# Side-chain changes in a nanobody designed against a Treponema dehydratase

The target is 3-hydroxymyristoyl/3-hydroxydecanoyl-(acyl carrier protein) dehydratase from Treponema.

Target sequence: MIHGIGEEEVIEKSESSVSLRVKIPAESDYFDGHFPAFKLLPAVAQIDLLAHYAQKYFGLPLSTPSIKRFKFSGKILPDTVVIFSIHYDKEKGRVTFEVTDASDGKSYSSGGYSV

Starting nanobody, numbered sequentially along the chain: QVQLVESGGGLVQPGRSLRLSCAASGYTGSFVRMAWYRQAPGKQRELVASIFIDGSANYADSVKGRFTISRDNGKNTVYLQMNSLKPEDTAVYYCNVANTDYWGQGTQVTVSS

Predicted structure:
């Protein structure tokens, strides 16, 4: 469990990819203190979760990729269920990801970084 | 909201080929992951093949060597080339993006003598 986020559900997994269903509970401390009265899952929280999953599923070191390599196209509200789609290209040393709404397919964020 | 439109299904004899297409609209970027699933009568929907934005692909064991998934990132379109079709490939085929629970109408593939 990380920041009050429960265990993710693995929907699909291979040597190079993983798709994870993740509920973002309103009780998560990612909503604490960093923003005015509107509770949104911050960009840095999405990057933090991405780094955690990349370590867990691909054995990659925890790192903090530059936020400017990511596109944030929607606001993730408390109690939203999202899919983290993560691909690790081992030959190029590159991680690519997208966070989407689990029900209607809306894209919340996407990007990539080198490891 | 994303819209998914599958096409290319039909009735074919065993050993023949079909090519399926799926266009994802309502989203101007490219999805990291696109896929084909199938559902035969009375069975659960199952993954057939998936493909990531860089072109790397995964296949169910039952279709390896016979089916090829591909994508056109400029059109948000995913394809399934199905060769050496068998009766057990008979199903409604659905495309999917990003492992969401959003599904289109699908396209029927029937492989029968």
């Amino acid at each position: 469990m990380i920041h009050g986020i429960g265990e993710e559900e693995v929907i699909e997994k291979s040597e190079s990819s993983v798709s994870l269903r993740v509920k973002i509970p309103a009780e998560s401390d990612y909503f604490d203190g960093h923003f005015p009265a509107f509770k949104l899952l911050p960009a840095v929280a999405q990057i933090d979760l991405l780094a955690h999953y990349a370590q867990k599923y691909f054995g990659l070191p925890l790192s903090t990729p530059s936020i400017k390599r990511f596109k944030f196209s929607g606001k993730i509200l408390p109690d939203t269920v999202v899919i983290f789609s993560i691909h690790y290209d081992k030959e190029k040393g590159r991680v690519t990801f997208e966070v989407t709404d689990a029900s209607d397919g809306k894209s919340y964020s996407s990007g990539g970084y080198s490891v | 909201q994303v819209q998914l439109v599958e096409s290319g299904g039909g009735l074919v004899q065993p050993g023949r080929s079909l090519r399926l297409s799926c266009a994802a609209s309502g989203y101007t970027g490219s999805f990291v992951r696109m896929a084909w699933y199938r559902q035969a009568p009375g069975k659960q929907r199952e993954l057939v093949a998936s493909i990531f934005i860089d072109g790397s692909a995964n296949y169910a064991d039952s279709v390896k060597g016979r089916f090829t998934i591909s994508r056109d990132n400029g059109k948000n379109t995913v394809y399934l080339q199905m060769n050496s079709l068998k009766p057990e490939d008979t199903a409604v085929y659905y495309c999917n993006v990003a492992n969401t629970d959003y599904w289109g109408q699908g396209t029927q593939v029937t492989v029968s003598s």

All structures and outcomes here reflect how a predictive model sees the interface, and none is a laboratory measurement.

## Trial 1: F31Y + F52Y

In the starting binder, Phe31 of CDR1 only grazes target Glu98, Thr100 and Gly105, while Phe52 of CDR2 rests against target Ser17 and His87. With both changed to tyrosine, the modelled interface improves greatly, and the variant becomes the incumbent.

Tyr31 settles against target Glu98 and Thr100 and hydrogen-bonds to the Gly105 backbone. Tyr52 keeps the ring's contacts and adds a hydrogen bond to target Glu12. The added hydroxyls plausibly help here, although their contributions cannot be separated.

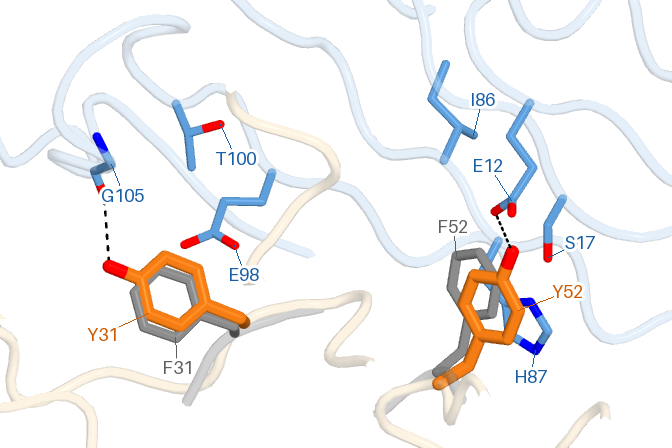
F52Y and F31Y, with old side chains in gray, new ones in orange and target residues, including Glu12, His87, Glu98 and Gly105, in blue. These views use one predicted model apiece and draw its polar contacts as dashes; the description keeps to bonds found in a majority of the models.

## Trial 2: D101L

Binder Asp101, in CDR3, forms a salt bridge with target Arg21 and a main-chain hydrogen bond with Ala102. The leucine variant comes out far behind in the prediction.

Leu101 keeps the main-chain bond but cannot pair with the arginine, and binder Asn99 loses its hydrogen bond to target Glu12. Leucine is branched much like aspartate, so the missing charge is the likely cause.

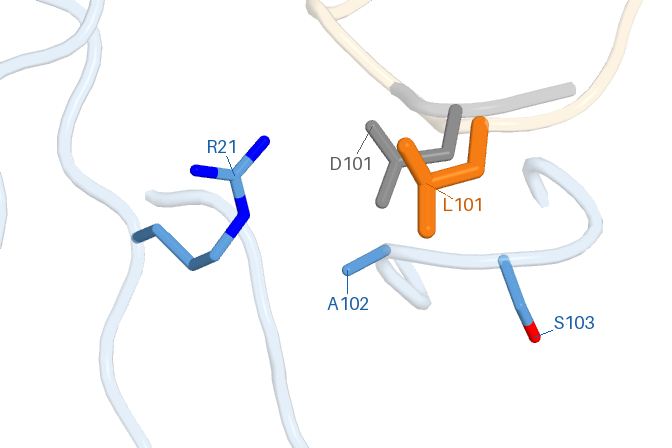
D101L beside target Arg21, Ala102 and Ser103.

## Trial 3: Y52P + A98V + D101E

Binder Tyr52 contacts target Glu12, Ser17 and His87. In CDR3, Ala98 lies against target Thr100, and Asp101 pairs with target Arg21. By the model, the triple variant is much less likely to bind.

It cannot be placed reliably, so its contacts are unknown. Proline may distort CDR2, valine may crowd its site, and glutamate may hold the charge too far out, but no single change can be blamed.

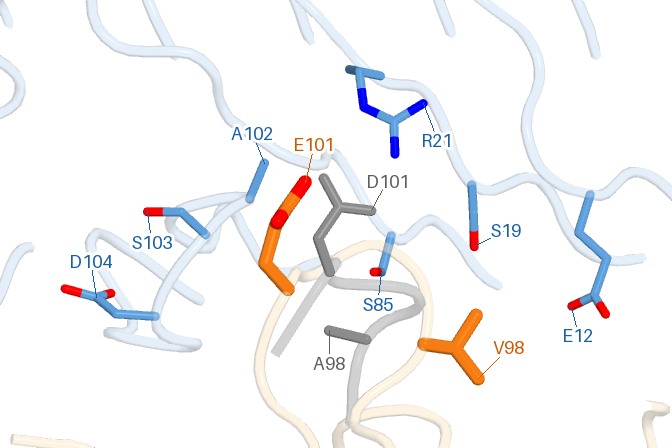
D101E and A98V laid onto the earlier design's pose, near target Arg21, Ser85 and Ala102.

## Trial 4: A98N

The methyl group of binder Ala98 sits against Thr100 on a target strand. With asparagine in its place, the design comes out ahead in the prediction and becomes the incumbent.

Asn98 hydrogen-bonds to target Glu98 and Thr100 and touches Ser85. Elsewhere, binder Ser56 gains a hydrogen bond to target His87. An amide probably suits this polar patch because it offers the carboxylate and hydroxyl a partner, which alanine's side chain cannot.

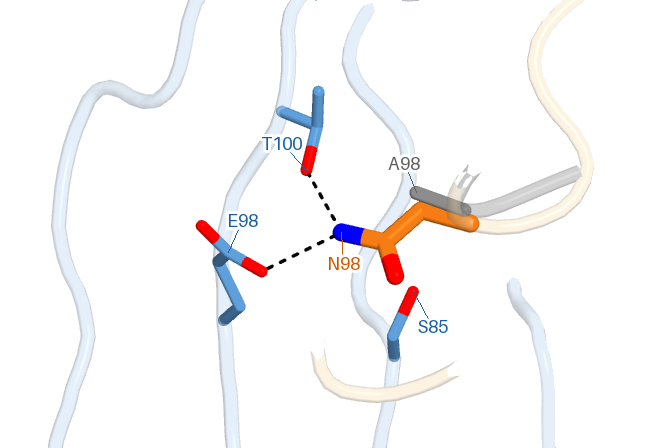
A98N with target Ser85, Glu98 and Thr100.

## Trial 5: Y31Q + Y52L

In the incumbent, Tyr31 bonds to the backbone of target Gly105, and Tyr52 lies against target Ser17 and His87. Replacing both rings makes the modelled interface deteriorate sharply.

The binder shifts: Gln31 only brushes target Glu98, and Leu52 meets target Glu12, Lys13, Ser14 and Ser17. Binder Thr28 and Ser30 gain hydrogen bonds, but Tyr27 loses its bonds to target Glu98 and Ser107. One or both rings may have helped hold the earlier orientation.

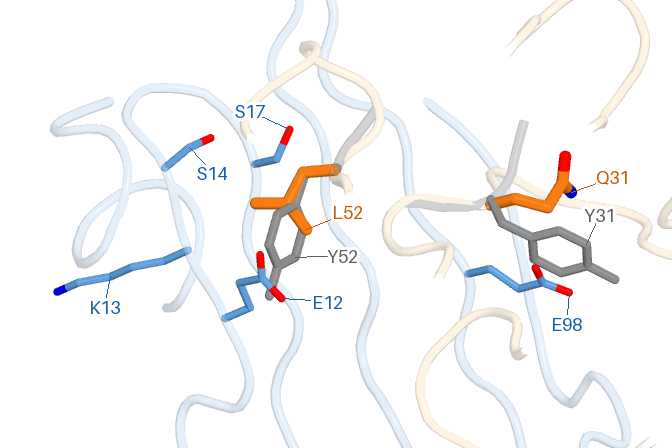
Y52L and Y31Q, with the old binder laid onto the new pose, near target Glu12, Lys13, Ser14, Ser17 and Glu98.

## Trial 6: S30F + I53V + D101L

Binder Ser30 scarcely reaches target Glu98, Ile53 leans on target Thr96, and Asp101 pairs with target Arg21. This combination falls far behind in the prediction.

Phe30 finds target Thr96 and Ser110, and Val53 still touches Thr96, but Leu101 retains only the main-chain bond to target Ala102. Given trial 2, the lost salt bridge could be explanation enough.

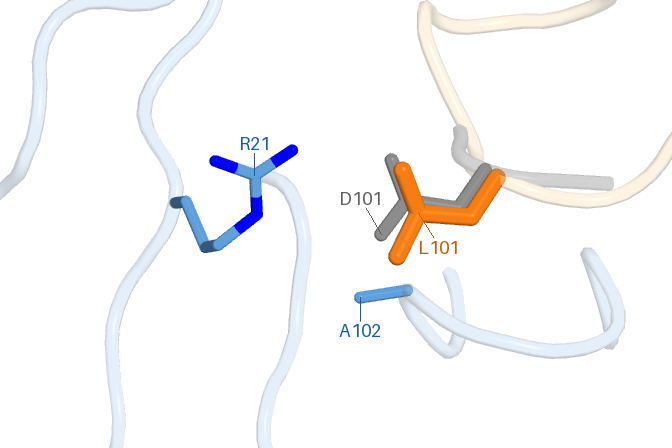
D101L with target Arg21 and Ala102.

## Trial 7: Y102I

Binder Tyr102, at the end of CDR3, rests against Asp104 in a target loop. Isoleucine leaves the prediction essentially level, and the incumbent is retained.

Ile102 touches target Asp104 and Gly105, and the binder's N-terminus also reaches Asp104, while binder Asn98 loses contact with target Ser85. The aromatic ring appears dispensable when another bulky side chain takes its place.

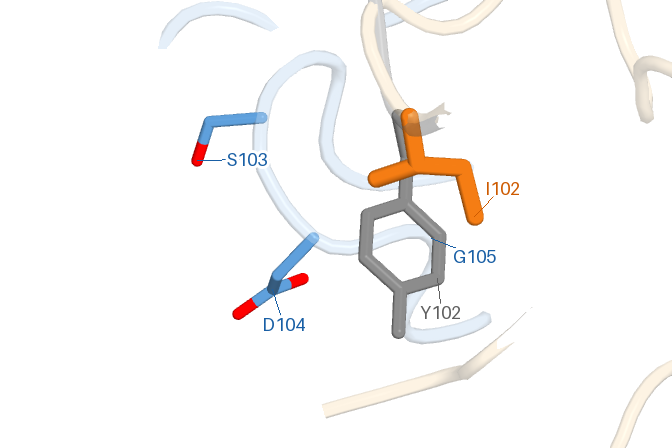
Y102I beside target Ser103, Asp104 and Gly105.

## Trial 8: S30Y + Y102E

Binder Ser30 makes marginal contact with target Glu98, and Tyr102 lies on target Asp104. The pair of changes leaves the design much less likely to bind, by the model.

Tyr30 adds little. Glu102 makes a main-chain bond with target Ser103 but brings a negative charge close to Asp104. Binder Ser56, Asn98 and Asn99 lose hydrogen bonds, though Tyr52 gains one. Charge repulsion is plausible, but the added bulk at position 30 may also contribute.

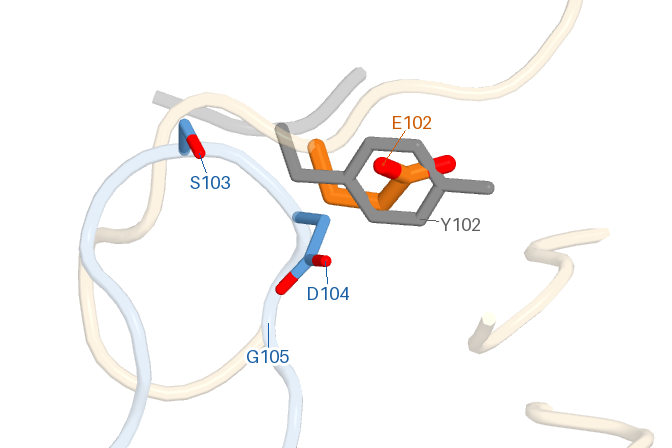
Y102E beside target Ser103, Asp104 and Gly105.

## Trial 9: D101F

Phenylalanine replaces binder Asp101, the partner of target Arg21 and Ala102. The modelled interface deteriorates severely.

No dependable binding arrangement emerges. An aromatic ring can in principle stack against arginine, but here it seems no substitute for a small, negatively charged side chain.

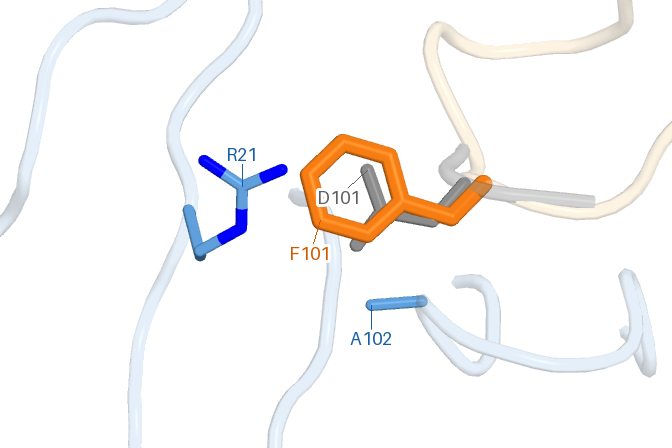
D101F laid onto the earlier design's pose, with target Arg21 and Ala102.

## Trial 10: R33W + Y52S + D101S

Binder Arg33, in CDR1, and Asp101 form salt bridges with target Glu12 and Arg21, respectively, while Tyr52 covers target Ser17 and His87. The prediction puts the variant far behind the incumbent.

Trp33 lies against target Glu12, Ser52 hydrogen-bonds to target Ser17 and His87, and Ser101 keeps the main-chain bond to target Ala102. Both salt bridges are gone, and the neutral contacts probably cannot make up for them.

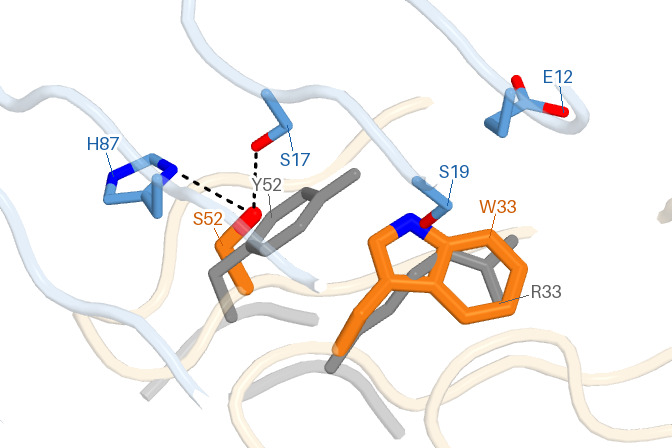
Y52S and R33W with target Glu12, Ser17, Ser19 and His87.

## Trial 11: S56H + D101F + Y102R

Binder Ser56, in CDR2, hydrogen-bonds to target His87, Asp101 pairs with target Arg21, and Tyr102 touches target Asp104. By the model, binding becomes much less likely.

His56 touches target His87 without the hydrogen bond, and Phe101 keeps only its main-chain bond. Arg102 lies against target Asp104 but forms no salt bridge. Losing binder Asp101 is again the leading suspect, since D101F alone is strongly unfavorable.

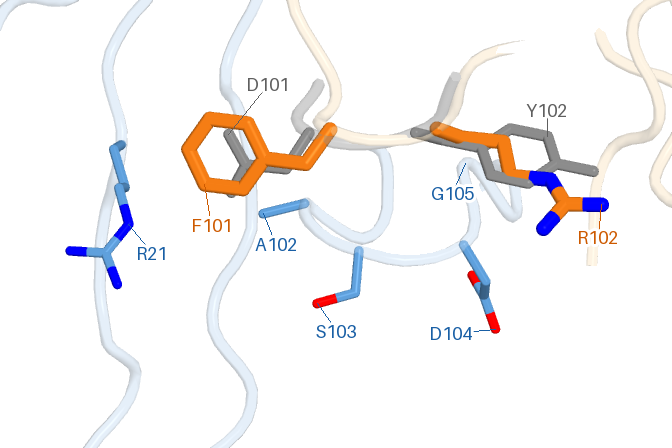
Y102R and D101F with target Arg21 and the loop from Ala102 to Gly105.

## Trial 12: V32S + D54K

Binder Val32, in CDR1, nestles among target Ser85, Thr96, Phe97 and Glu98, with its backbone bonded to Glu98. Asp54, in CDR2, hydrogen-bonds to target His87 close to the like-charged Asp89. The variant comes out far behind in the prediction.

The model finds no trustworthy placement, so contacts cannot explain the result. Lysine might be expected to suit target Asp89, but any benefit could be outweighed by losing the His87 bond or by serine underfilling the valine's site.

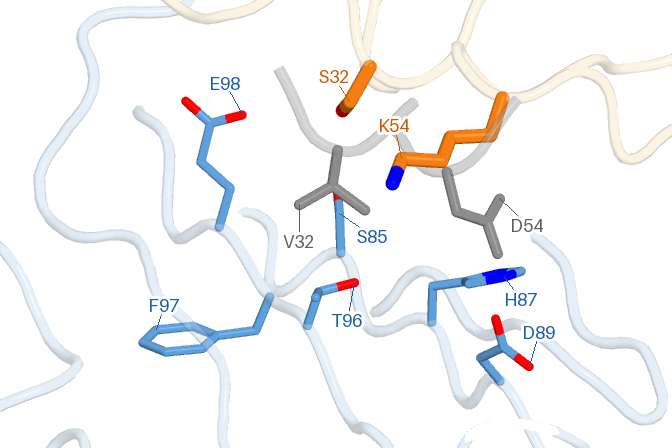
V32S and D54K with target Ser85, His87, Asp89, Thr96, Phe97 and Glu98.

## Trial 13: R33I

Binder Arg33 forms a salt bridge with target Glu12. With isoleucine there, the modelled interface deteriorates greatly.

Ile33 only skims target Glu12, Ser17 and Ser19, and binder Ser56 loses its bond to target His87. This isolated change suggests that the position needs arginine's reach and positive charge, consistent with trial 10.

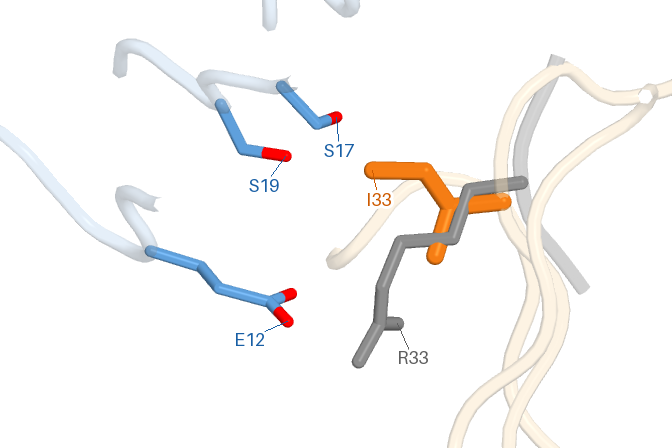
R33I with target Glu12, Ser17 and Ser19.

## Trial 14: Y31G + V32N + Y52F

Binder Tyr31 bonds to the backbone of target Gly105, Val32 sits among target Ser85 and Thr96 to Glu98, and Tyr52 rests on target Ser17 and His87. The variant is more likely to bind, by the model, and becomes the incumbent.

Asn32 hydrogen-bonds to target Thr96 and to both the side chain and backbone of Ser85, keeping its own backbone bond to Glu98. The backbones of binder Gly31 and Ser30 now also bond to target Glu98, and that of Thr28 to target Lys71. Phe52 preserves the ring contacts, while binder Tyr27, Ser56 and Asn99 each give up a hydrogen bond. Glycine may let CDR1 settle closer while asparagine satisfies the target's hydroxyls, but no change is tested alone.

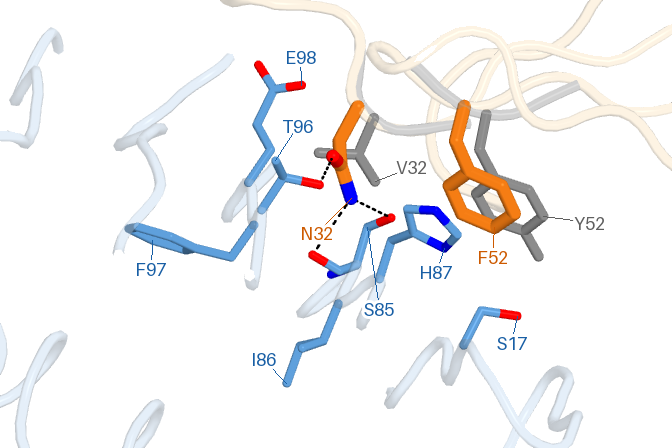
V32N and Y52F with target Ser17, Ser85, His87, Thr96, Phe97 and Glu98.

## Trial 15: T28S + S56Y + N98G

Binder Thr28 bonds through its backbone to target Lys71, and Ser56 now just grazes target His87. Binder Asn98 touches target Ser85 and Thr100 and hydrogen-bonds to Glu98. In the prediction, the variant ends up far behind.

Ser28 keeps the backbone bond, and Tyr56 bonds to target Ser14 while lying on Ser17 and His87. Gly98, however, hardly reaches target Ile83 and Thr100. Removing the amide is the likeliest cause, in line with trial 4.

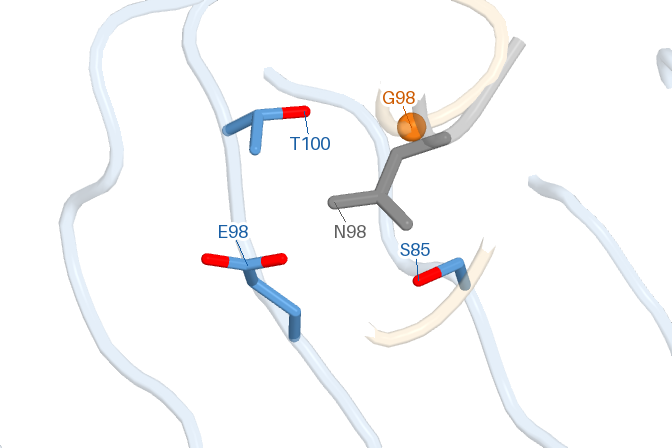
N98G with target Ser85, Glu98 and Thr100.

## Trial 16: G29R + F52V

Binder Gly29, in CDR1, lightly touches target Glu98 and Ser107, and Phe52 spans target Ser17 and His87. The modelled interface deteriorates substantially.

Arg29 only brushes target Lys71, and Val52 keeps target His87 but loses Ser17. Binder Tyr27 and Thr28 lose their hydrogen bonds to target Glu98 and Lys71, respectively. A disturbed CDR1, the missing ring or both could be responsible.

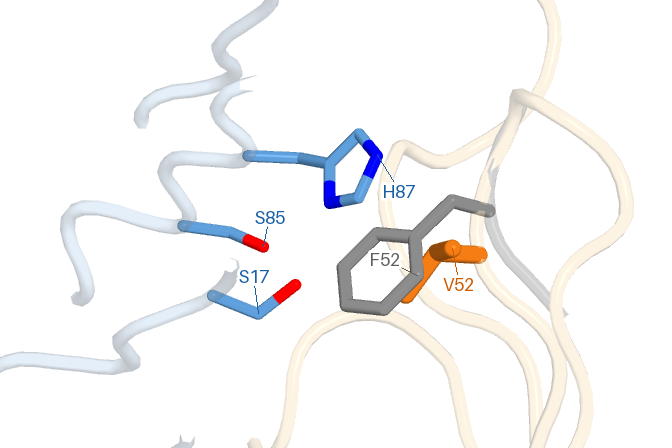
F52V with target Ser17, Ser85 and His87.

## Trial 17: D54T + T100D + D101I

Binder Asp54 bonds to target His87 near Asp89, binder Thr100 rests on target Ala102, and binder Asp101 pairs with target Arg21. The model finds this variant far less likely to bind.

Thr54 hydrogen-bonds to target Asp89 and, through its backbone, Lys92, while Asp100 bonds to target Thr100. Ile101 loses both the salt bridge and the main-chain bond, and binder Tyr27 loses packing contacts. These losses may mask any benefit from relieving the repulsion at position 54.

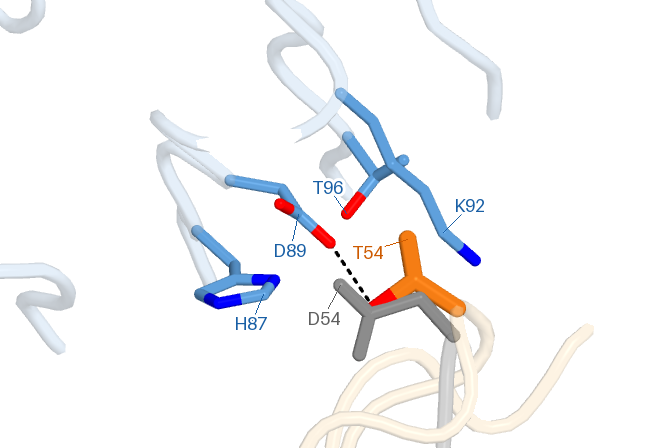
D54T with target His87, Asp89, Lys92 and Thr96.

## The final design and what the target favors

The best design is the incumbent from trial 14. It differs from the start by F31G + V32N + A98N and comes out far ahead of it in the prediction, with a confidently modelled interface.

Final sequence: QVQLVESGGGLVQPGRSLRLSCAASGYTGSGNRMAWYRQAPGKQRELVASIFIDGSANYADSVKGRFTISRDNGKNTVYLQMNSLKPEDTAVYYCNVNNTDYWGQGTQVTVSS

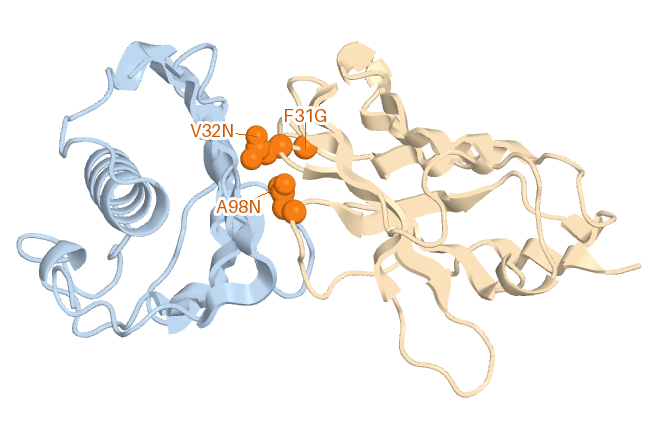
The final complex, with the target in pale blue, the binder in pale orange and the side chains that differ from the start as orange spheres.

The predictions favor a binder that matches the charges and hydrogen-bonding groups of a largely polar strand surface. The clearest anchors are binder Arg33, opposite target Glu12, and binder Asp101, opposite target Arg21. Asparagine is favored at binder position 98, facing target Ser85, Glu98 and Thr100. Binder Asn32 and Gly31 are supported as part of a combination in which the CDR1 backbone engages target Glu98. Every incumbent has an aromatic ring at position 52, against target Ser17 and His87, whereas position 102 accepts isoleucine about as well as tyrosine.

The predictions most clearly disfavor exchanging either charged anchor for a hydrophobic residue. On weaker evidence from combined changes, they also argue against removing the ring at binder position 52, reducing position 98 to glycine, or placing an acid at position 102 beside target Asp104. In no trial do new contacts elsewhere make up for a lost salt bridge.